# Design review: a minibinder for an Nmd3 N-terminal domain-containing protein

The target was the Nmd3 N-terminal domain-containing protein from Desulfurella.

Target sequence: MKTNLYAQRNERLYLKNKKYKEPTVCKICGLVFIDGIWKKTEKPKGEYFEDVCPACRRIKDNYYGGILNLKSDILKSKKDEIVNLMKNKEKESENINPLRRIGKIEVVNDSEMNVYTTFEHLAVAIGKAILRAFKGDLEIKYKEDDKVARVYWIK

Starting binder sequence: QSLFERLRGEIDRLRITIEENGVRREAEIIALTKGQSAFDRFGLNDRAFDALLDAIRAGEPITDAALEAIAARYPDQ

Co-folded model of the target and the binder:
């Protein structure tokens, strides 16, 4: 009832495995869809299609696959270190799949922030890195119905 | 107050909750000592972590023995 063919087609715009014409260049971030995957490579020399890759589309539409909530008083003094750690994990994850990105960082207060990632893999990677570096209590929650990984860190 | 609650922040805990089709499944790893990462207790690399998620989804009991077996199946090299 809640899903129909048109609703399903809209959700398909966000799928990491959505089929694009080849070659397609993302007009926002410059990734190239070729050989069935998105790659960080030079623009094709000949003709190419233009579109918006799944990562940029998710960011534009606030359709995130990963949400982290970080809660600790150590953010008062270590916020920059934690942000740098997150950006380093983003770079590492981009080497595996260039669609894995931090889309938004929201500072709630000096002891709490929310981090939104395009896909769940980066959110989990960030959570693991934070637990390893700063210890504490990490919870990773998966719910099939909303397709979002929620990562909670408290210290 | 539980002992864990008094020691929170000094002893690492990793919890994983998967809720699918109205069924909630959980796994928990608690570090054995201060300073140990919960991930290091069983040596869970990324492949082992993915296999752990599959085991939780399948409804398998996530015991220490199961965690040891999963980690051994996916060595780092």

Nothing was tested in the laboratory; all structures and effects on binding are model predictions.

## Trial 1: F49E

Binder F49, in the third helix, rested against target V124, K128 and I140. Introducing F49E was predicted to weaken binding greatly, and the starting design remained the running best. The variant had no reliable docked position. Putting a charge against valine and isoleucine probably cost more than the nearby lysine could repay.

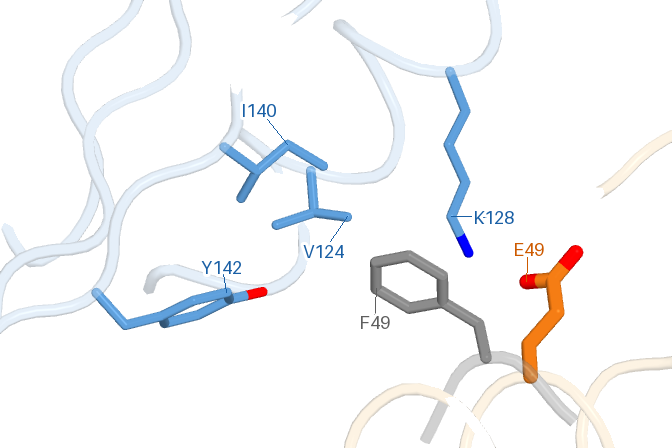
Binder F49E overlaid on the earlier pose by target V124, K128, I140 and Y142, with the old side chain gray, the new one orange and target residues blue. Only one of the repeated predictions is pictured each time, with dashes for its possible hydrogen bonds; the description keeps to bonds found in a majority of the models.

## Trial 2: F4L and R13Y

Binder F4, in the first helix, had no steady target contact. R13, in the first strand, made backbone hydrogen bonds to target G136 and L138 and a salt bridge to D137. The predicted binding outlook was negative, and neither replacement was kept.

Y13 preserved the backbone bonds and lay against target D137, but the salt bridge was gone, while L4 stayed uninvolved. Binder D12 also lost touch with target L131, and binder T17 lost a hydrogen bond to target E139. The missing charge pair was a plausible cause, though untested alone.

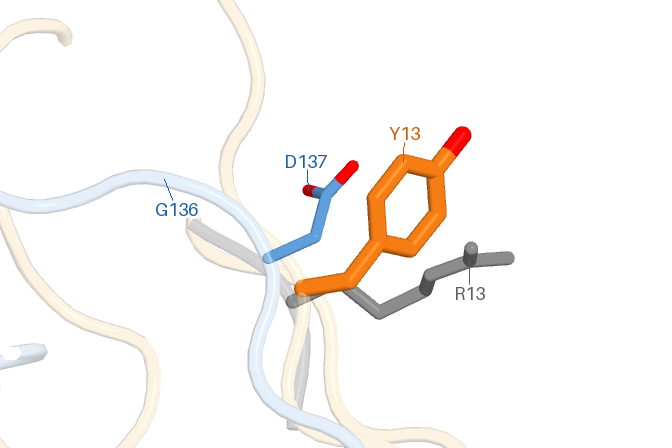
Binder R13Y beside target G136 and D137.

## Trial 3: R15F

Binder R15, further along that strand, bonded through its backbone to target L138 and I140 and formed a salt bridge with E139. In simulations, the R15F variant was predicted to bind far less favorably than the running best and was discarded. No dependable pose emerged. A rigid, nonpolar ring may have suited this polar spot poorly, so the lost charge was not necessarily to blame.

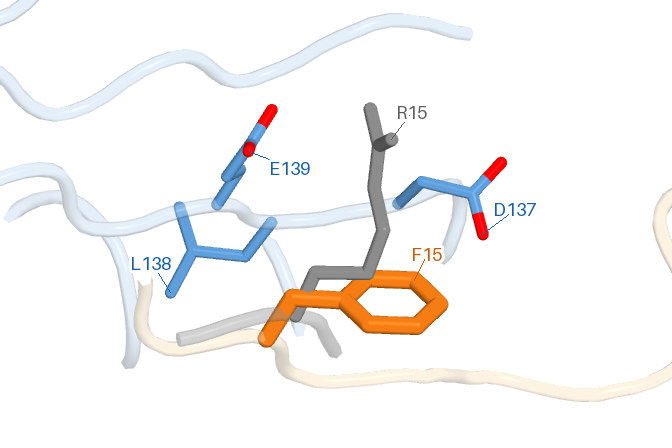
Binder R15F near target D137, L138 and E139.

## Trial 4: Q36E

Binder Q36 sat in a loop without a lasting target contact. In the model, Q36E looked like an improvement, and it became the running best.

E36 only grazed target K135. The backbone of binder T33 gained a hydrogen bond to that lysine, while binder D12 lost contact with target L131. The added negative charge may have drawn the loop toward the lysine, although no salt bridge appeared.

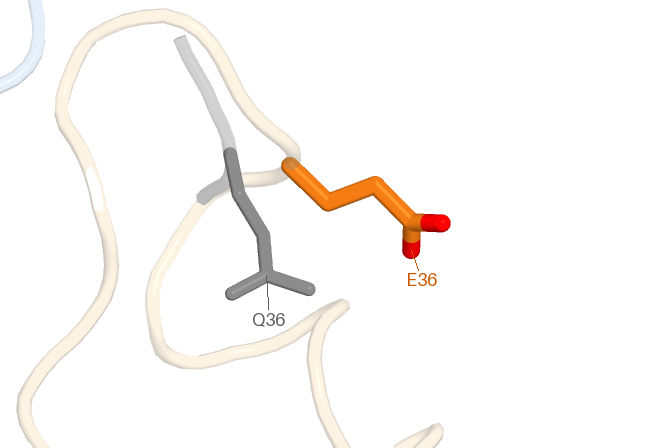
Binder Q36E, with no target residue close enough to be drawn.

## Trial 5: T17W, N21R and F39Y

Binder T17 paired with the backbone of target I140 and Y142, hydrogen-bonded to E139 and leaned on K141. Binder N21, in a loop, brushed target E144, and F39, in the second helix, lay against target K128, L131 and L138.

In predicted binding, the trio was a large step backward and was dropped. The complex could not be modelled with confidence. Tryptophan may have crowded the paired strands, or the tyrosine hydroxyl may have sat badly among leucines.

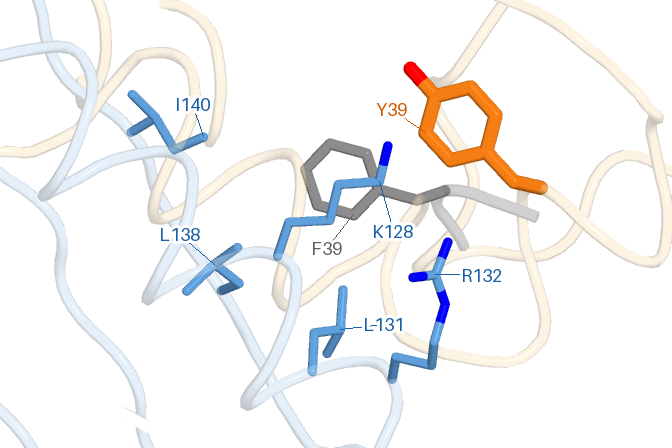
Binder F39Y overlaid on the earlier pose by target K128, L131, R132, L138 and I140.

## Trial 6: T33S

Binder loop residue T33 touched target K135 and hydrogen-bonded to it through the backbone. Computed affinity following T33S turned out about unchanged, so the running best stood. Serine kept the contact but not the bond, suggesting that neither that bond nor the threonine methyl contributed much.

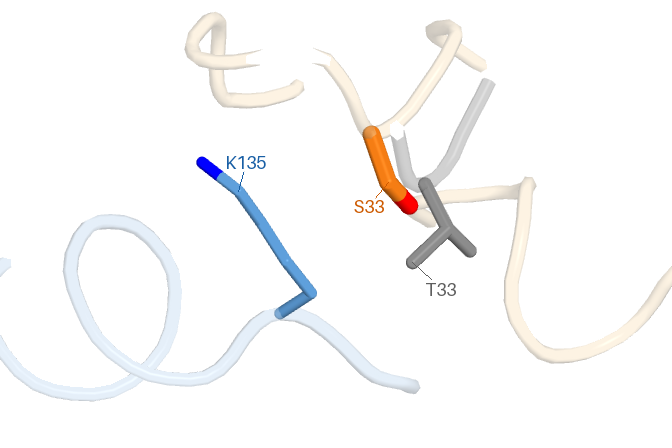
Binder T33S beside target K135.

## Trial 7: D12W, I18N and E19V

All three positions lay in the binder's first strand. D12 touched target K135 and hydrogen-bonded to the G136 backbone, I18 rested on target Y142, and E19 paired with the backbone of target Y142 and E144.

Introducing these replacements was expected to weaken binding sharply, and they were set aside. No convincing complex formed. Losing a polar anchor at one end of the strand and nonpolar packing at the other could each have contributed.

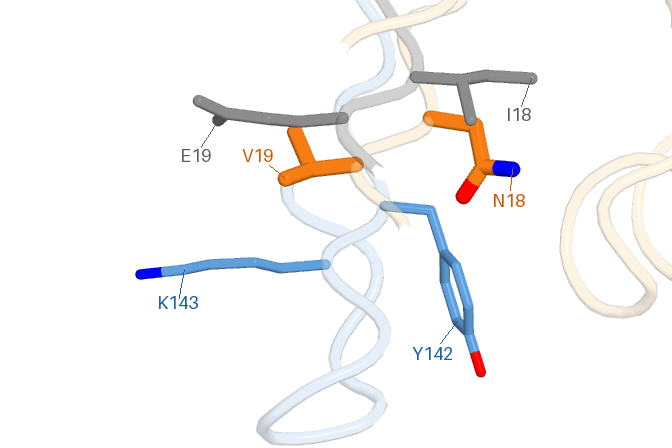
Binder E19V and I18N near target Y142 and K143.

## Trial 8: E19R and D40N

Binder E19 held the backbone of target Y142 and E144, while D40, in the second helix, formed a salt bridge with target R132. The modelled outlook was strongly negative, and the pair was not kept. Its placement on the target was uncertain. Both replacements removed negative charge, probably a poor match for a surface rich in lysine and arginine.

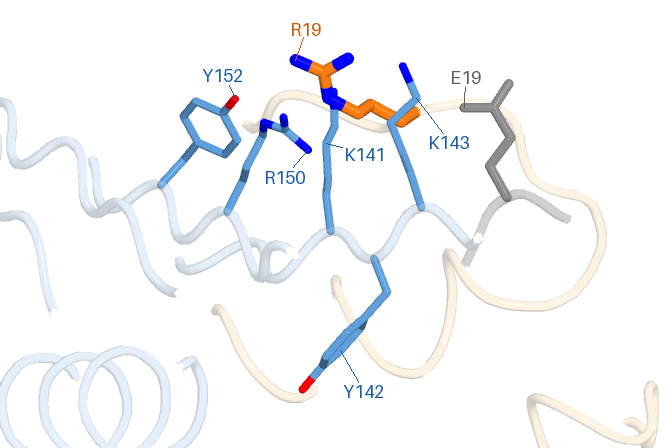
Binder E19R overlaid on the earlier pose by target K141, Y142, K143, R150 and Y152.

## Trial 9: T17E, F39L and L44F

Binder T17 sat across from target E139 to Y142, and F39 contacted target K128, L131 and L138. The backbone of binder loop residue L44 hydrogen-bonded to target K128.

The simulated variant was expected to bind much less favorably than the running best, which stayed in place. There was no trustworthy pose to inspect. A long side chain at 17 may have unsettled the strand pairing, but the three effects could not be separated.

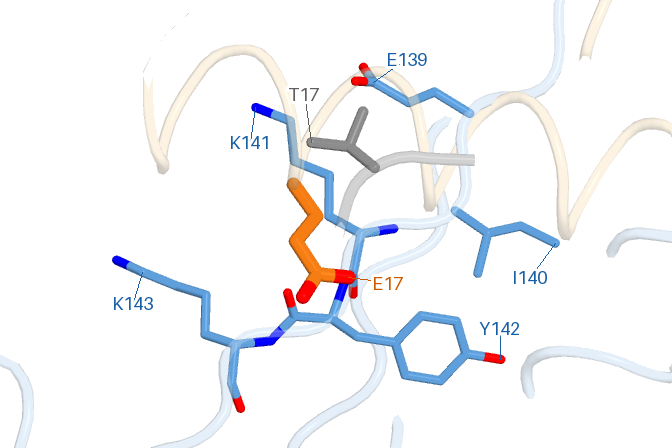
Binder T17E overlaid on the earlier pose by target E139 through K143.

## Trial 10: T17Q

Here binder T17, with its bonds to target E139, I140 and Y142, was replaced alone. The T17Q prediction looked like a major step backward, and threonine stayed. The model found no settled binding position. Because glutamine is also polar, shape was the likelier issue: compact, beta-branched threonine favors the extended backbone that strand pairing requires.

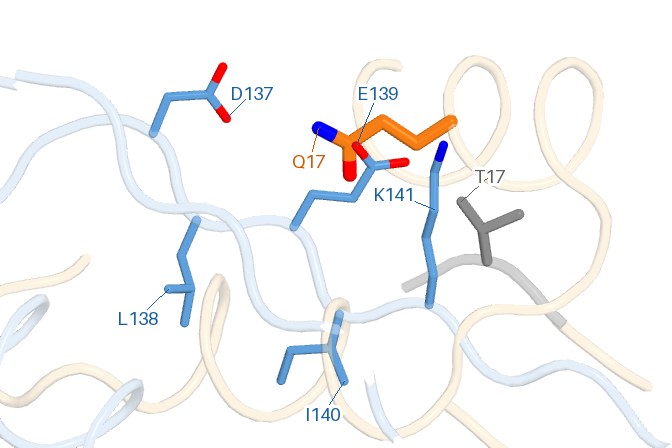
Binder T17Q overlaid on the earlier pose by target D137 through K141.

## Trial 11: L14F, E20Y and E36Q

In the binder's first strand, L14 nestled against target L138 and I140, and E20 touched target E144. Binder E36, returned here to glutamine, had skimmed target K135. In predicted binding, this set fell far behind the running best and was discarded.

The binder shifted. F14 met target L131 instead, Y20 stayed on target E144, and Q36 had no steady partner. Binder F49 gained contact with target K128, and binder D50 reached target H121 and formed a salt bridge with R100. However, binder R13, I16 and T17 lost links to target G136, Y142 and E139, respectively. The larger ring at 14 may have pushed the strand out of place.

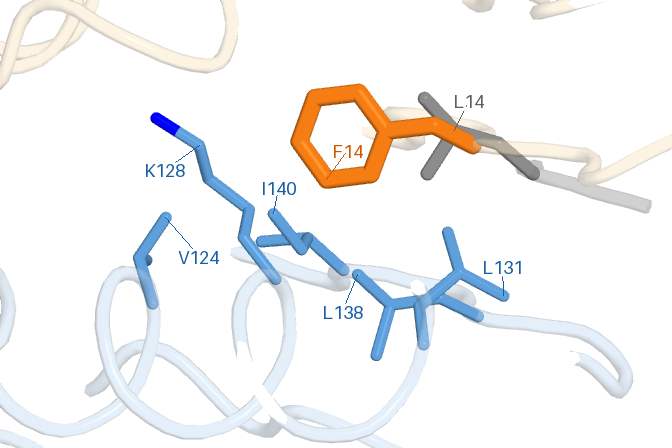
Binder L14F among target V124, K128, L131, L138 and I140.

## Trial 12: E36D and R57I

Binder E36 lightly touched target K135, as did R57, in the third helix, with target Y142. Computed affinity following both replacements turned out much lower, and neither was retained. The docking became unreliable, which such faint original contacts did not explain.

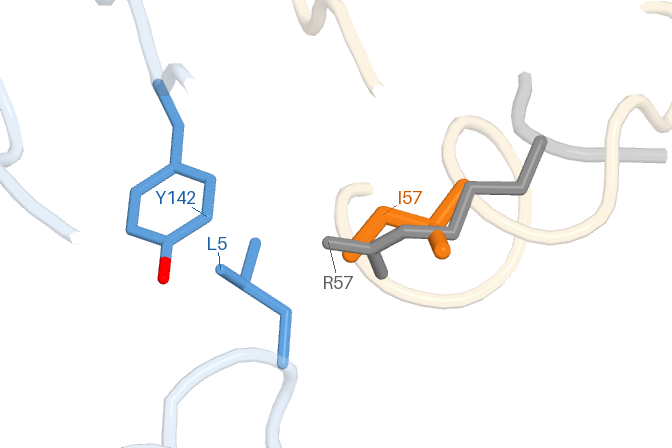
Binder R57I near target L5 and Y142.

## Trial 13: T17F and F49L

Binder T17 paired with target I140 and Y142, and F49 covered target V124 and I140. Introducing these two replacements was predicted to weaken binding severely, leaving the running best unchanged. No credible pose was found. Losing threonine could have been enough, as in trial 10, so leucine's suitability at 49 remained open.

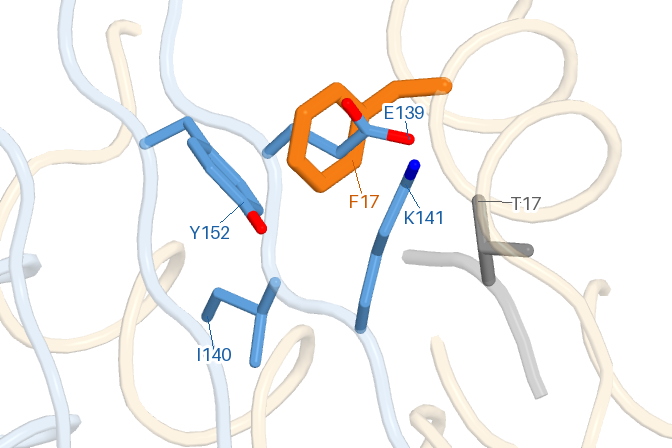
Binder T17F overlaid on the earlier pose by target E139, I140, K141 and Y152.

## Trial 14: N21G, I30F and T33S

Binder N21 just reached target E144, I30 in the second strand had no regular target contact, and T33 touched and bonded to target K135. The computed outlook was positive, and all three replacements entered the running best.

G21 made a backbone hydrogen bond to target E144, F30 remained off the interface, and S33 only brushed target K135. Binder I16 lost contact with target Y142. Glycine's flexibility may have let the loop reach its partner. T33S alone had been neutral, pointing toward the other two replacements without distinguishing them.

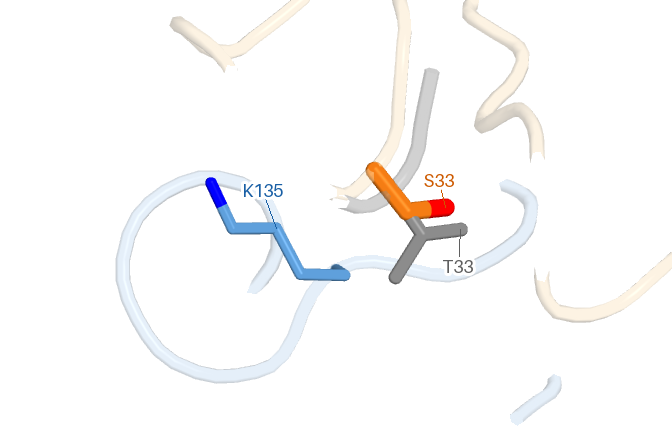
Binder T33S next to target K135.

## Trial 15: A38L and R57K

Binder A38, in the second helix, grazed target L131, and R57 made marginal contact with target Y142. In simulations, this variant was predicted to bind more favorably than the running best and took its place.

K57 lay against target E144 and formed a salt bridge with it, whereas L38 had no steady contact. Binder I16 regained target Y142, I18 reached target E144, and E19 gained a salt bridge to target K143. Binder L14, T17 and F39 gave up links to target I140, E139 and L138, respectively. The new charge pairs plausibly outweighed those losses, though neither replacement was tried alone.

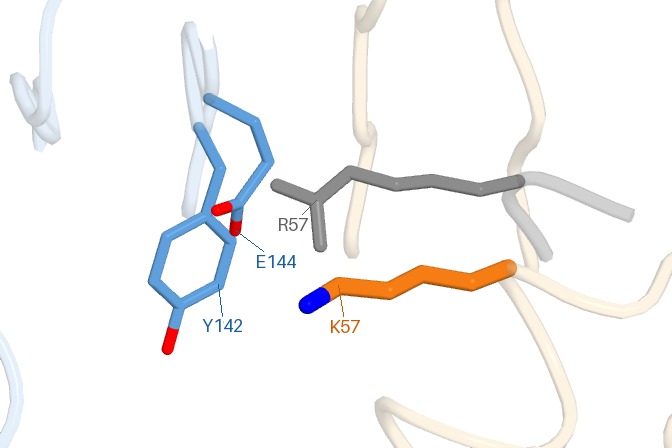
Binder R57K beside target Y142 and E144.

## Trial 16: T17Q and G35Q

Binder T17 still paired with target I140 and Y142 and leaned on K141. The backbone of binder loop residue G35 hydrogen-bonded to target K135. As modelled, the double mutant looked like a large step backward and was dropped.

It had no well-defined pose. T17 had already lost its bond to target E139, again suggesting that shape mattered there, although replacing glycine could also have strained the loop.

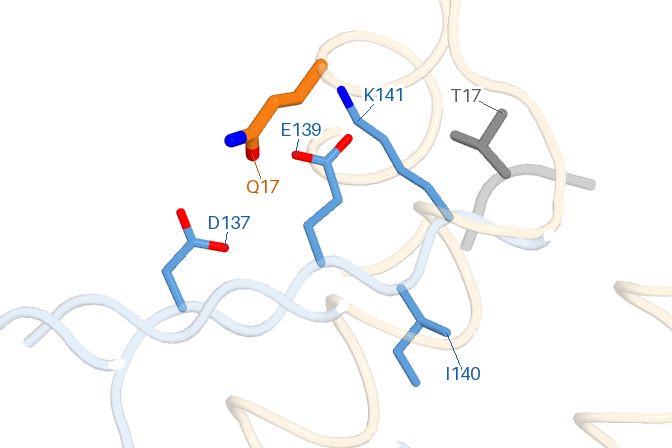
Binder T17Q overlaid on the earlier pose by target D137, E139, I140 and K141.

## Trial 17: F4L and F39L

Binder F4 now touched target D137, and F39 rested on target K128, L131 and R132. In predicted binding, the pair was neither a gain nor a loss, so both phenylalanines stayed. Each leucine kept the same partners, suggesting that nonpolar bulk sufficed without an aromatic ring. This also made these replacements less likely culprits in trials 2 and 9.

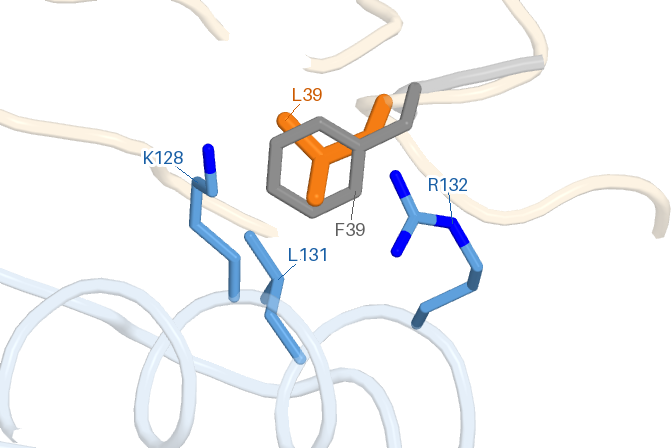
Binder F39L against target K128, L131 and R132.

## Trial 18: R15Q

Binder R15 still paired with target L138 and I140 and formed a salt bridge with E139. Modelled affinity following R15Q turned out essentially unchanged, and arginine was retained. Glutamine lost the salt bridge but kept the backbone bonds and the contact with target E139. Taken with trial 3, this suggested that a flexible polar side chain mattered more than charge.

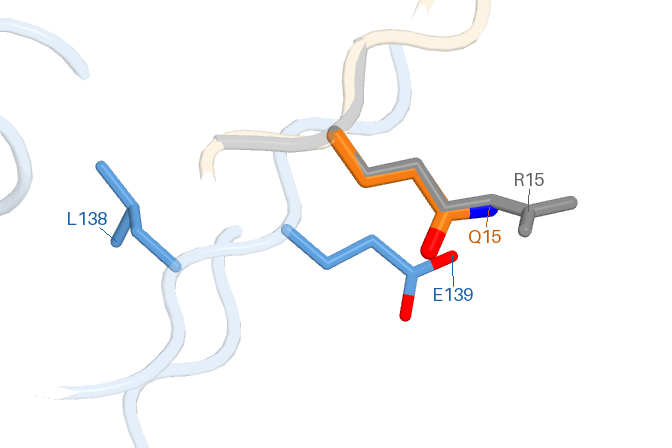
Binder R15Q beside target L138 and E139.

## The final design

The best design came from trial 15 and carried N21G, I30F, T33S, Q36E, A38L and R57K. It was predicted to bind far better than the start, with a confidently modelled interface.

Final binder sequence: QSLFERLRGEIDRLRITIEEGGVRREAEIFALSKGESLFDRFGLNDRAFDALLDAIKAGEPITDAALEAIAARYPDQ

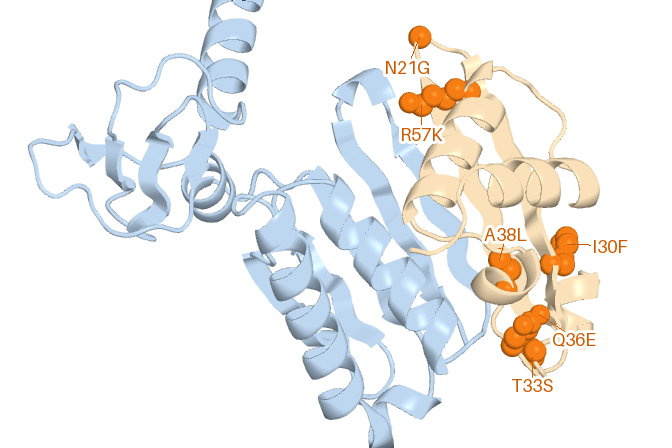
The whole final complex, with the target pale blue, the binder pale orange and side chains that differ from the start as orange spheres.

## What the target wants from a binder

The predictions favored a strand at binder positions 13 to 19, paired backbone to backbone with target G136 to E144. Threonine suited 17, arginine or glutamine suited 15, and nonpolar L14, I16 and I18 covered target L138 and Y142. The binder's helices added F49 against target V124, L53 against target Y142, and phenylalanine or leucine at 39 against target L131.

Around this core, the models favored complementary charges: binder R13 with target D137, binder K57 with target E144, and binder E19, D40 and D46 with target K143, R132 and K128, respectively. Glutamate at 36 helped near target K135, and binder loop residues G21, S33 and G35 offered backbone hydrogen bonds.

The clearest things to avoid, according to the predictions, were glutamate at 49, phenylalanine at 15 and glutamine at 17; every variant with a larger residue at 17 fared badly. Aromatic residues at 12, 13 or 14 and removal of the acids at 19 and 40 also warranted caution, though these were only tried in combination.